Designing an antibody against UPF0342 protein ABC1519

The target is UPF0342 protein ABC1519 from Shouchella clausii: MSNAYDKAHELKEALAETQEFKSLYDLHRQIDADDIAKKMLENFRKLQLDLQQKQMQGVQISEEEAQQAQQQFELVSQHELISKLMDAEQRLSVIITDLNKIITEPLERIYGEPPQEQ

The starting antibody Fv, numbered sequentially along each chain: VH: QVQLQQSGPRLVRPSQTLSLTCAISGDSRSFDKDTVSWIRQSPSRGLEWLGRTYYGFNWRNDYAVSVKSRITVNPDTSRNQFTLQLNSVTPEDTALYYCARIEPEVEDGELTQKHYWGQGTLVTVSS VL: QSALTQPASVSGSPGQSITISCTGTSSDIGSSDSVNWYQQHPDKAPKVLLYEVSKRPSGVSSRFSGSKSGNTASLTISGLQAEDQADYHCSSKTSNGKYVFGGGTKLTVL

Structure prediction before any mutation:
Amino acid sequence: MSNAYDKAHELKEALAETQEFKSLYDLHRQIDADDIAKKMLENFRKLQLDLQQKQMQGVQISEEEAQQAQQQFELVSQHELISKLMDAEQRLSVIITDLNKIITEPLERIYGEPPQEQ
Amino acid sequence: QVQLQQSGPRLVRPSQTLSLTCAISGDSRSFDKDTVSWIRQSPSRGLEWLGRTYYGFNWRNDYAVSVKSRITVNPDTSRNQFTLQLNSVTPEDTALYYCARIEPEVEDGELTQKHYWGQGTLVTVSS
Amino acid sequence: QSALTQPASVSGSPGQSITISCTGTSSDIGSSDSVNWYQQHPDKAPKVLLYEVSKRPSGVSSRFSGSKSGNTASLTISGLQAEDQADYHCSSKTSNGKYVFGGGTKLTVL
Repeated sequence: MSNAYDKAHELKEALAETQEFKSLYDLHRQIDADDIAKKMLENFRKLQLDLQQKQMQGVQISEEEAQQAQQQFELVSQHELISKLMDAEQRLSVIITDLNKIITEPLERIYGEPPQEQ
Repeated sequence: QVQLQQSGPRLVRPSQTLSLTCAISGDSRSFDKDTVSWIRQSPSRGLEWLGRTYYGFNWRNDYAVSVKSRITVNPDTSRNQFTLQLNSVTPEDTALYYCARIEPEVEDGELTQKHYWGQGTLVTVSS
Repeated sequence: QSALTQPASVSGSPGQSITISCTGTSSDIGSSDSVNWYQQHPDKAPKVLLYEVSKRPSGVSSRFSGSKSGNTASLTISGLQAEDQADYHCSSKTSNGKYVFGGGTKLTVL
């Protein structure tokens, strides 16, 4: 009889073997070896973190902040490795969201399905 | 079923702003994992990608170089809509405009995509 | 002014196989995992036949297949049918995240 944590470790190992994870890992290694790409990604990630903190605090993002984020996204997305990294992150995010839905399915039996924006 | 319904004016005068709406109907899910693109088609240029919008941490837009100074795509998640605005139009912007949606899904453990296209809106830019 | 080069026209007889090419640069095709193919009948919106080079959406016949070698992507239509007469377009997500289309190929079924 296996417990939930044994199964979670099996899931972790299976996730690491997906092509989506391997692609993200390989792209991250390539970026870390390229000083220009690494710096560009670091600057962009700092901007993302700042915006994420504002969302968590309930602070609205101003039009100026949204424009700055768009300009930074356009700058970093012109770099081939970073553009591919963003695609890999998006693909893996879909998988992670689906797995999380599977894991939380038993809670829907108790509390019902979560409300959705209509 | 899921459909993309386009609306907007069919005639726009030069120097004005072209505004088109793409509404997603028949789907109650949020589209925050989706990509919505605008494509136009003309006899002289064929199919031309104008831009896309999708949600990462915030809404993100990626525009074709040829129109980036004039284009804005705005999501409205509360109404399941996307709008295209193209400023300062000229007769060269006359085209059949499409919106297109890519919905990623996990199906039997594999990442797949569903693709949707609107019916097209023929926009004429003329004085 | 198309970034991707397609033959202007191809033709084939019912039952034959035909291949439509889509050629670009290494940044447009060679490095791209996101080459798509579209079928467009007159006065209709394009319909996706293939995405990510070779993947078929649900409901698309297995007669349509795709591949990529070097800087050229290919759409193959096997068992050609009269209803396959249409325009065919390719697109690719380039290395800078932008999409480009080919000029289109008119397929005539003889």

Every structure and binding outcome here comes from computational prediction rather than measurement.

1. Is binding preserved with heavy-chain Y54V+F57N+V106H? In the starting design, our initial template, Y54 grazes target F73 and Q90, F57 grazes target Q48 and Q52, and V106 rests against target I95 and D98. No, predicted binding is greatly reduced, and the template stays. The candidate has no reliable pose, so the loss cannot be traced to any one substitution.

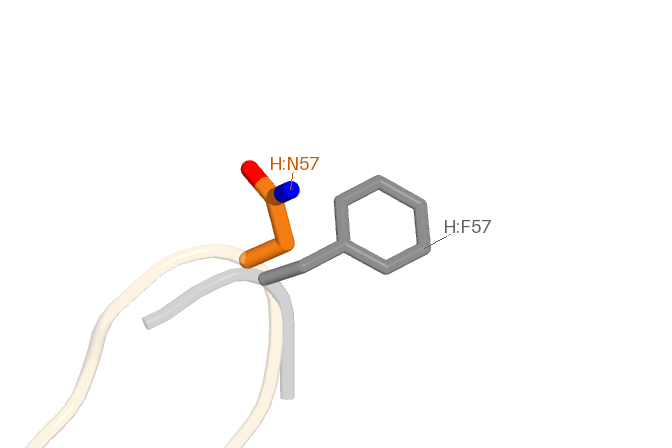
Heavy-chain F57N, with the old binder overlaid on the new pose, the old side chain gray and the new orange; target residues, otherwise blue, are too distant to appear. These views use one predicted model apiece and draw its polar contacts as dashes; a bond that most other predictions lack is treated as absent in the text.

2. Can heavy-chain F57H alone, at the CDR-H2 position that skims target Q48 and Q52, be regarded as beneficial? No, it is predicted to be highly detrimental and is dropped. Again no dependable pose emerges. Such faint contacts do not explain the loss, but histidine is smaller and more polar than phenylalanine, suggesting that a large hydrophobic ring matters here.

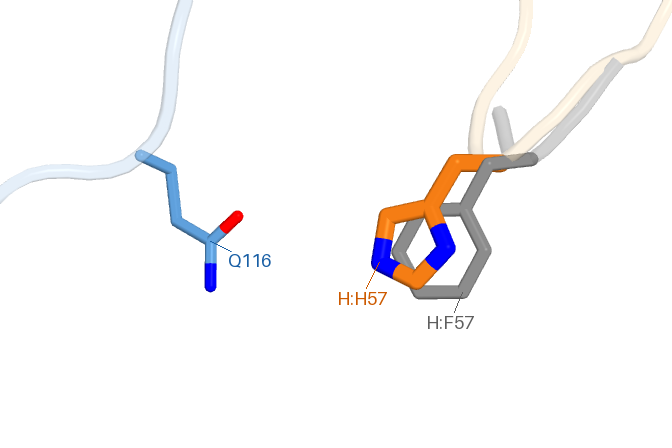
Heavy-chain F57H near target Q116, with the old binder overlaid on the new pose.

3. True or false: heavy-chain K33T+F57N with light-chain G97Y changes binding very little? K33 hydrogen-bonds to target S93, F57 brushes target Q48 and Q52, and G97 brushes target S77 and S83. False; predicted binding deteriorates sharply, and the template stands. This candidate cannot be placed with confidence either. Losing F57 may be sufficient cause, which leaves the other two substitutions unjudged.

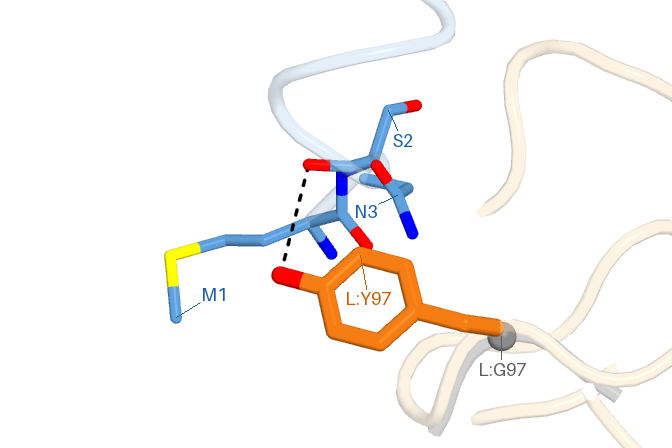
Light-chain G97Y with target M1, S2 and N3, the old binder overlaid on the new pose.

4. Could heavy-chain D32L+P104F+L111I weaken the interaction? D32 has no steady partner, while in CDR-H3, P104 lies against target V94 and L111 against target E20, R91 and V94. Unlikely; it is predicted to strengthen it greatly, and this becomes the template. L32 meets target T97, F104 adds target Q90, and I111 adds target I95. Heavy-chain K33 also gains contact with target V94 and a salt bridge to D98. Fuller nonpolar coverage of this helix probably helps, though no single substitution can take the credit.

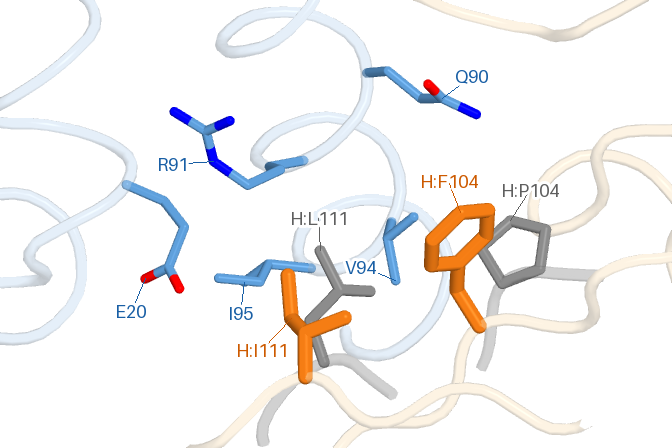
Heavy-chain L111I and P104F with target E20, Q90, R91, V94 and I95.

5. Does heavy-chain D34E+N58D+F104L leave binding better or worse? D34 grazes target Q90, N58 hydrogen-bonds to target Q48, and F104 covers target Q90 and V94. Neither; computed binding is about equal, so the template is kept. Each new side chain retains its predecessor's partners, which suggests that leucine can supply much of the packing that the phenylalanine ring provides.

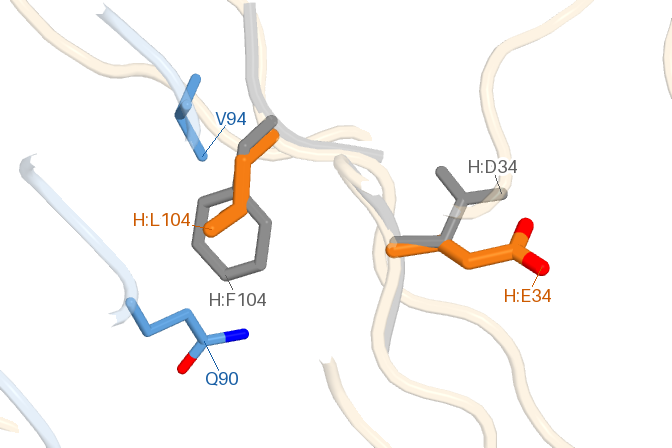
Heavy-chain F104L and D34E with target Q90 and V94.

6. Is binding preserved with heavy-chain R29Y+F57W and light-chain N96T? R29 makes a backbone hydrogen bond to target Q116, F57 now nestles against target E89, L92, S93 and I96, and N96 touches target Q78. Yes, it is essentially preserved in the prediction, and the template is unchanged. These contacts all survive, and T96 adds a backbone hydrogen bond to target S83. Tryptophan plausibly provides the same broad aromatic face as phenylalanine.

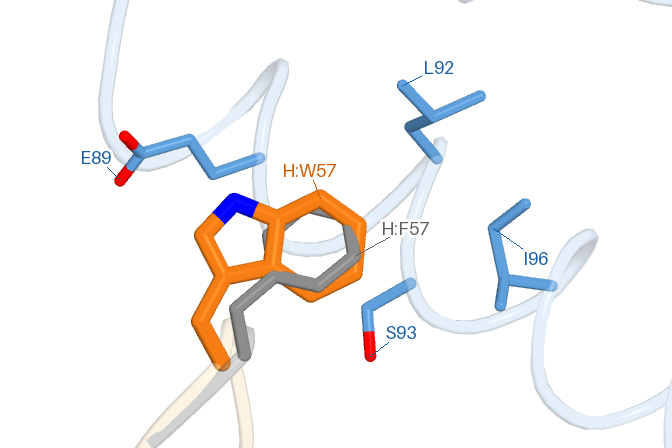
Heavy-chain F57W with target E89, L92, S93 and I96.

7. Can heavy-chain S30T+R60Y+T112R be regarded as beneficial? S30 skims target Q116, R60 leans on target F73 and M86 and forms a salt bridge with E89, and T112 has no stable contact. Yes, it is predicted to be beneficial and becomes the template. Y60 sits against target F44 and F73 and hydrogen-bonds to R45 and Q48, while T30 and R112 gain no partners. Tyrosine suits this mix of aromatic and polar neighbours, making it the likeliest contributor, although it is not tested alone.

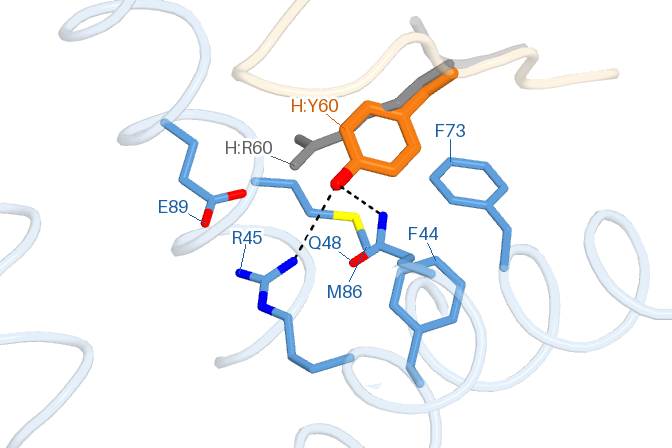
Heavy-chain R60Y with target F44, R45, Q48, F73, M86 and E89.

8. True or false: heavy-chain D34A, which removes a carboxylate at the edge of target Q90, changes binding very little? True, according to the prediction, and the template keeps D34. Alanine grazes Q90 just as lightly, while a few contacts come and go elsewhere. The negative charge seems to contribute little here.

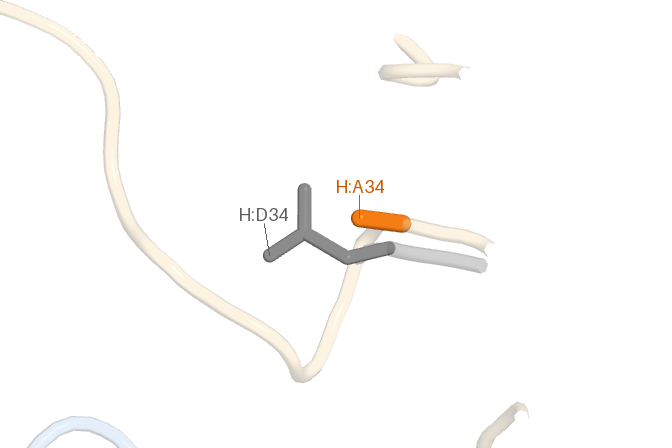
Heavy-chain D34A, with no target residue near enough to be drawn.

9. Could heavy-chain V106Y with light-chain S95L+N96T weaken the interaction? V106 contacts target I95 and D98, S95 rests on target E80, and N96 now only brushes target S77, Q78 and S83. Unlikely; modelled binding stays similar, and the template remains. Y106 keeps only I95, L95 adds a backbone hydrogen bond to target S83, and T96 settles against Q78. Heavy-chain I111 loses its packing against target V94 and I95, so gains and losses may cancel.

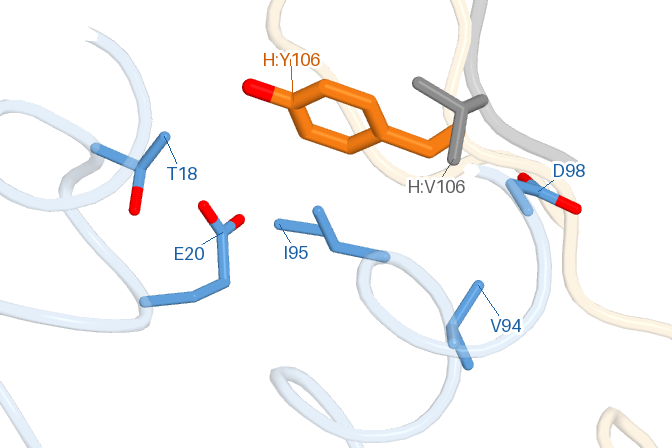
Heavy-chain V106Y with target T18, E20, V94, I95 and D98.

10. Does heavy-chain L32Q, replacing the leucine that rests on target T97, leave binding better or worse? Neither; predicted binding looks about equal, and L32 stays. Glutamine only just reaches T97. That this costs so little suggests that the leucine's packing is not the main source of the gain in candidate 4.

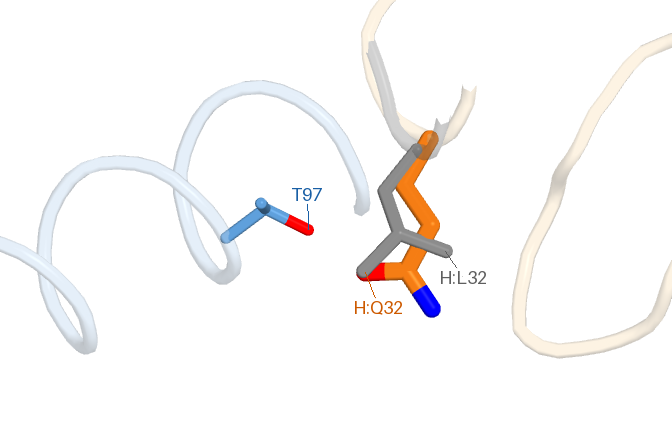
Heavy-chain L32Q with target T97.

11. Is binding preserved with heavy-chain N61L, at a CDR-H2 residue that makes a backbone hydrogen bond to target Q70? No, predicted binding is greatly reduced, so N61 is retained. Leucine lies against target F73 instead, and the Q70 bond disappears. Farther away, heavy-chain L32 and K33 lose their packing against target T97. Asparagine may support a loop shape that positions the wider interface.

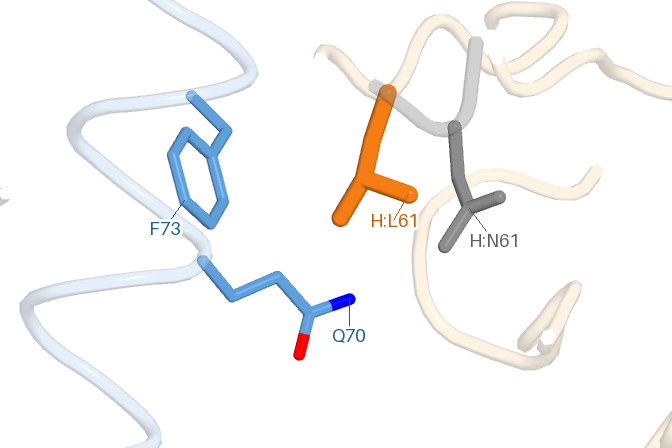
Heavy-chain N61L with target Q70 and F73.

12. Can heavy-chain R29I+T35I+F104L be regarded as beneficial? R29 touches target Q116 and makes a backbone hydrogen bond to it, T35 hydrogen-bonds to target Q90, and F104 covers target V94. No, it is computed to be detrimental and is set aside. I29 has no steady partner and I35 merely grazes Q90, while L104 still meets V94. Since F104L is tolerated in candidate 5, the lost hydrogen bonds are the likelier cause; isoleucine lacks threonine's hydroxyl.

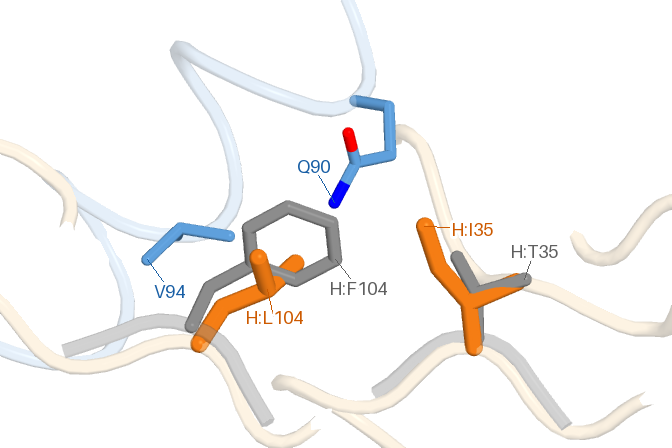
Heavy-chain F104L and T35I with target Q90 and V94.

13. True or false: heavy-chain R29Y+T35Y with light-chain N96V changes binding very little? R29 and T35 hydrogen-bond to target Q116 and Q90 respectively, and N96 skims target S77, Q78 and S83. False; predicted binding deteriorates, and the template holds. In a shifted pose, Y29 loses the Q116 bond, Y35 leans on Q90 and hydrogen-bonds to target D87, and V96 meets Q78 and makes a backbone hydrogen bond to S83. R29Y is tolerated in candidate 6, so the bulk of Y35 is a plausible but unproven cause.

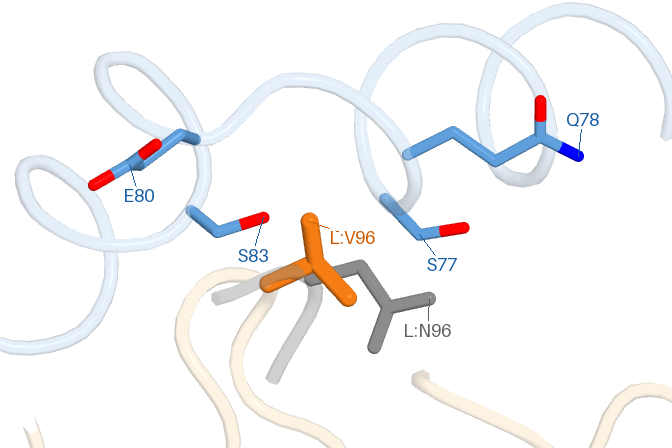
Light-chain N96V with target S77, Q78, E80 and S83.

14. Could heavy-chain V106L, lengthening the side chain that touches target I95 and D98, weaken the interaction? Unlikely; binding is expected to stay similar, and the substitution is not carried forward. Despite its size, leucine makes only glancing contact with both residues. Snug hydrophobic packing at this position therefore appears dispensable.

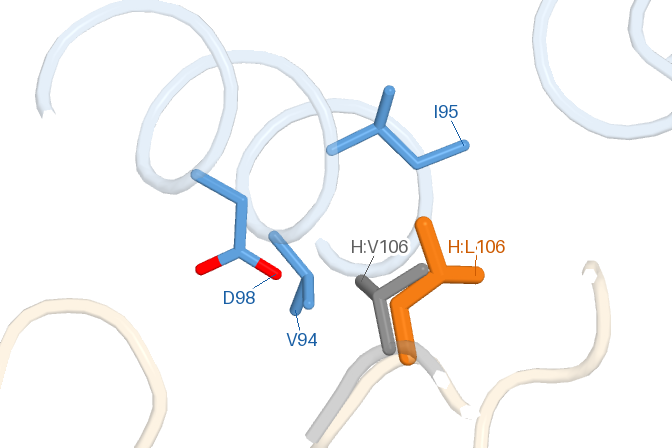
Heavy-chain V106L with target V94, I95 and D98.

15. Does heavy-chain D34H+Y54Q+F57L leave binding better or worse? D34 grazes target Q90, Y54 presses against it, and F57 covers target E89, L92, S93 and I96. Much worse, by prediction, so the template stays. The antibody shifts: H34 meets target Q118, Q54 skims target F73, and L57 moves to target Q52 and Q55. The substitutions cannot be separated, but the result fits a need for a large aromatic residue at heavy-chain 57.

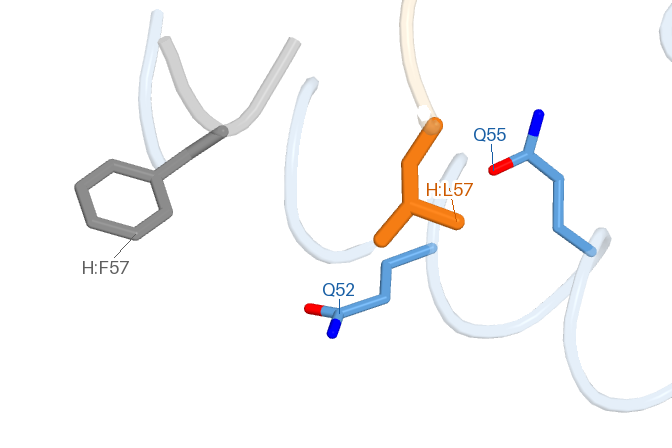
Heavy-chain F57L with target Q52 and Q55, the old binder overlaid on the new pose.

16. Is binding preserved with heavy-chain V106K, which puts a positive charge where valine contacts target I95 and D98? Preserved and slightly improved in the prediction, making this the template. Lysine keeps the I95 contact and forms a salt bridge with target E20, although heavy-chain I111 loses its own contact with I95. The charge pair, unavailable to leucine or tyrosine, probably accounts for the small gain.

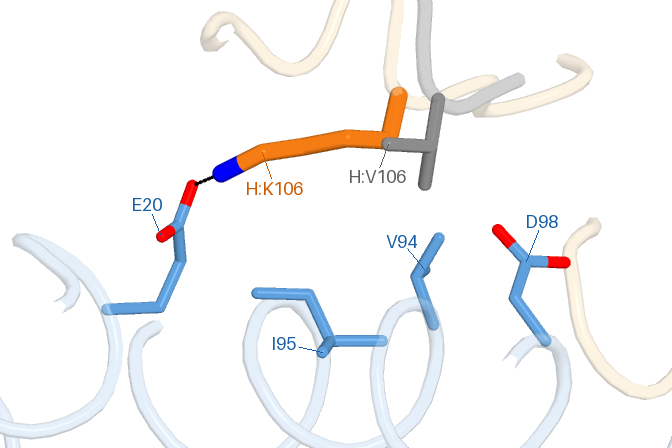
Heavy-chain V106K with target E20, V94, I95 and D98.

17. Can heavy-chain F104Y+I111M with light-chain S95H be regarded as beneficial? F104 lies on target Q90 and V94, I111 on target E20, R91 and V94, and S95 on target E80. No, it is predicted to be inconsequential, and the template is kept. Those contacts persist, with Y104 adding target R91 and M111 adding target I95. These sites may already be filled well enough that extra contact brings little.

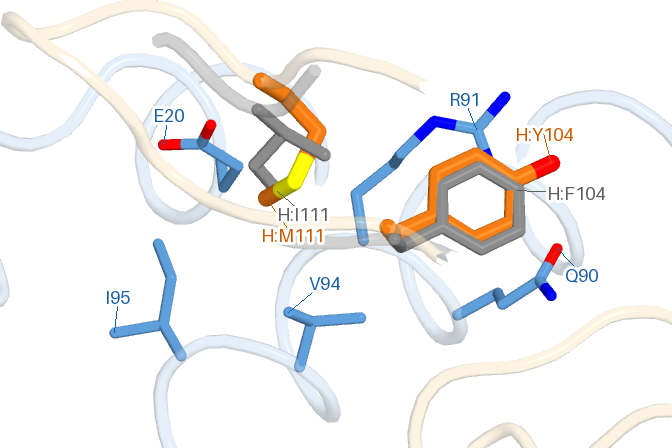
Heavy-chain I111M and F104Y with target E20, Q90, R91, V94 and I95.

The best design overall is candidate 16, which carries heavy-chain S30T+D32L+R60Y+P104F+V106K+L111I+T112R with an unchanged light chain and is predicted to bind far better than the start: VH: QVQLQQSGPRLVRPSQTLSLTCAISGDSRTFLKDTVSWIRQSPSRGLEWLGRTYYGFNWYNDYAVSVKSRITVNPDTSRNQFTLQLNSVTPEDTALYYCARIEFEKEDGEIRQKHYWGQGTLVTVSS VL: QSALTQPASVSGSPGQSITISCTGTSSDIGSSDSVNWYQQHPDKAPKVLLYEVSKRPSGVSSRFSGSKSGNTASLTISGLQAEDQADYHCSSKTSNGKYVFGGGTKLTVL

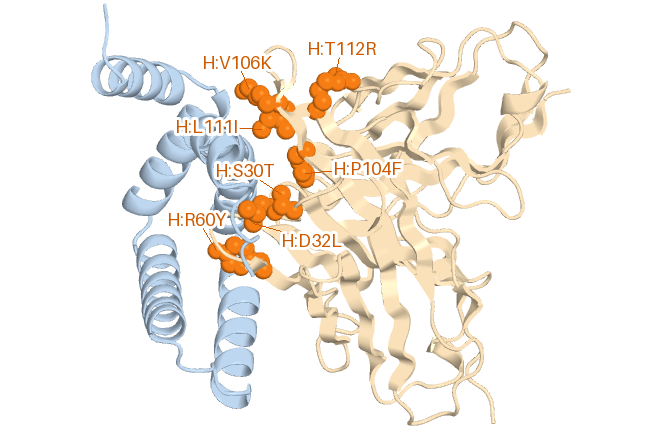
The final complex, with the target pale blue, the binder pale orange and side chains that differ from the start as orange spheres.

So what does this target want from a binder? The predictions favor broad coverage of its helical surface from D87 to D98. That means a large aromatic residue, phenylalanine or tryptophan, at heavy-chain 57 against target L92 and I96, and sizeable hydrophobic side chains at heavy-chain 104 and 111 around target V94, where the exact identity is flexible. Tyrosine at heavy-chain 60 appears to suit the neighbouring patch of target F44, Q48 and F73.

Around that core, the predictions favor complementary charges: heavy-chain K33 and K106 pair with target D98 and E20, and light-chain E52 and K93 with target R91 and D87. They also favor keeping the small polar heavy-chain residues T35 and N61, which hydrogen-bond to target Q90 and Q70. Heavy-chain 32 and 34 and light-chain 95 tolerate some variation. The changes they most clearly disfavor are smaller or more polar replacements for heavy-chain F57 and leucine at heavy-chain 61, followed, less certainly, by bulkier residues at heavy-chain 35.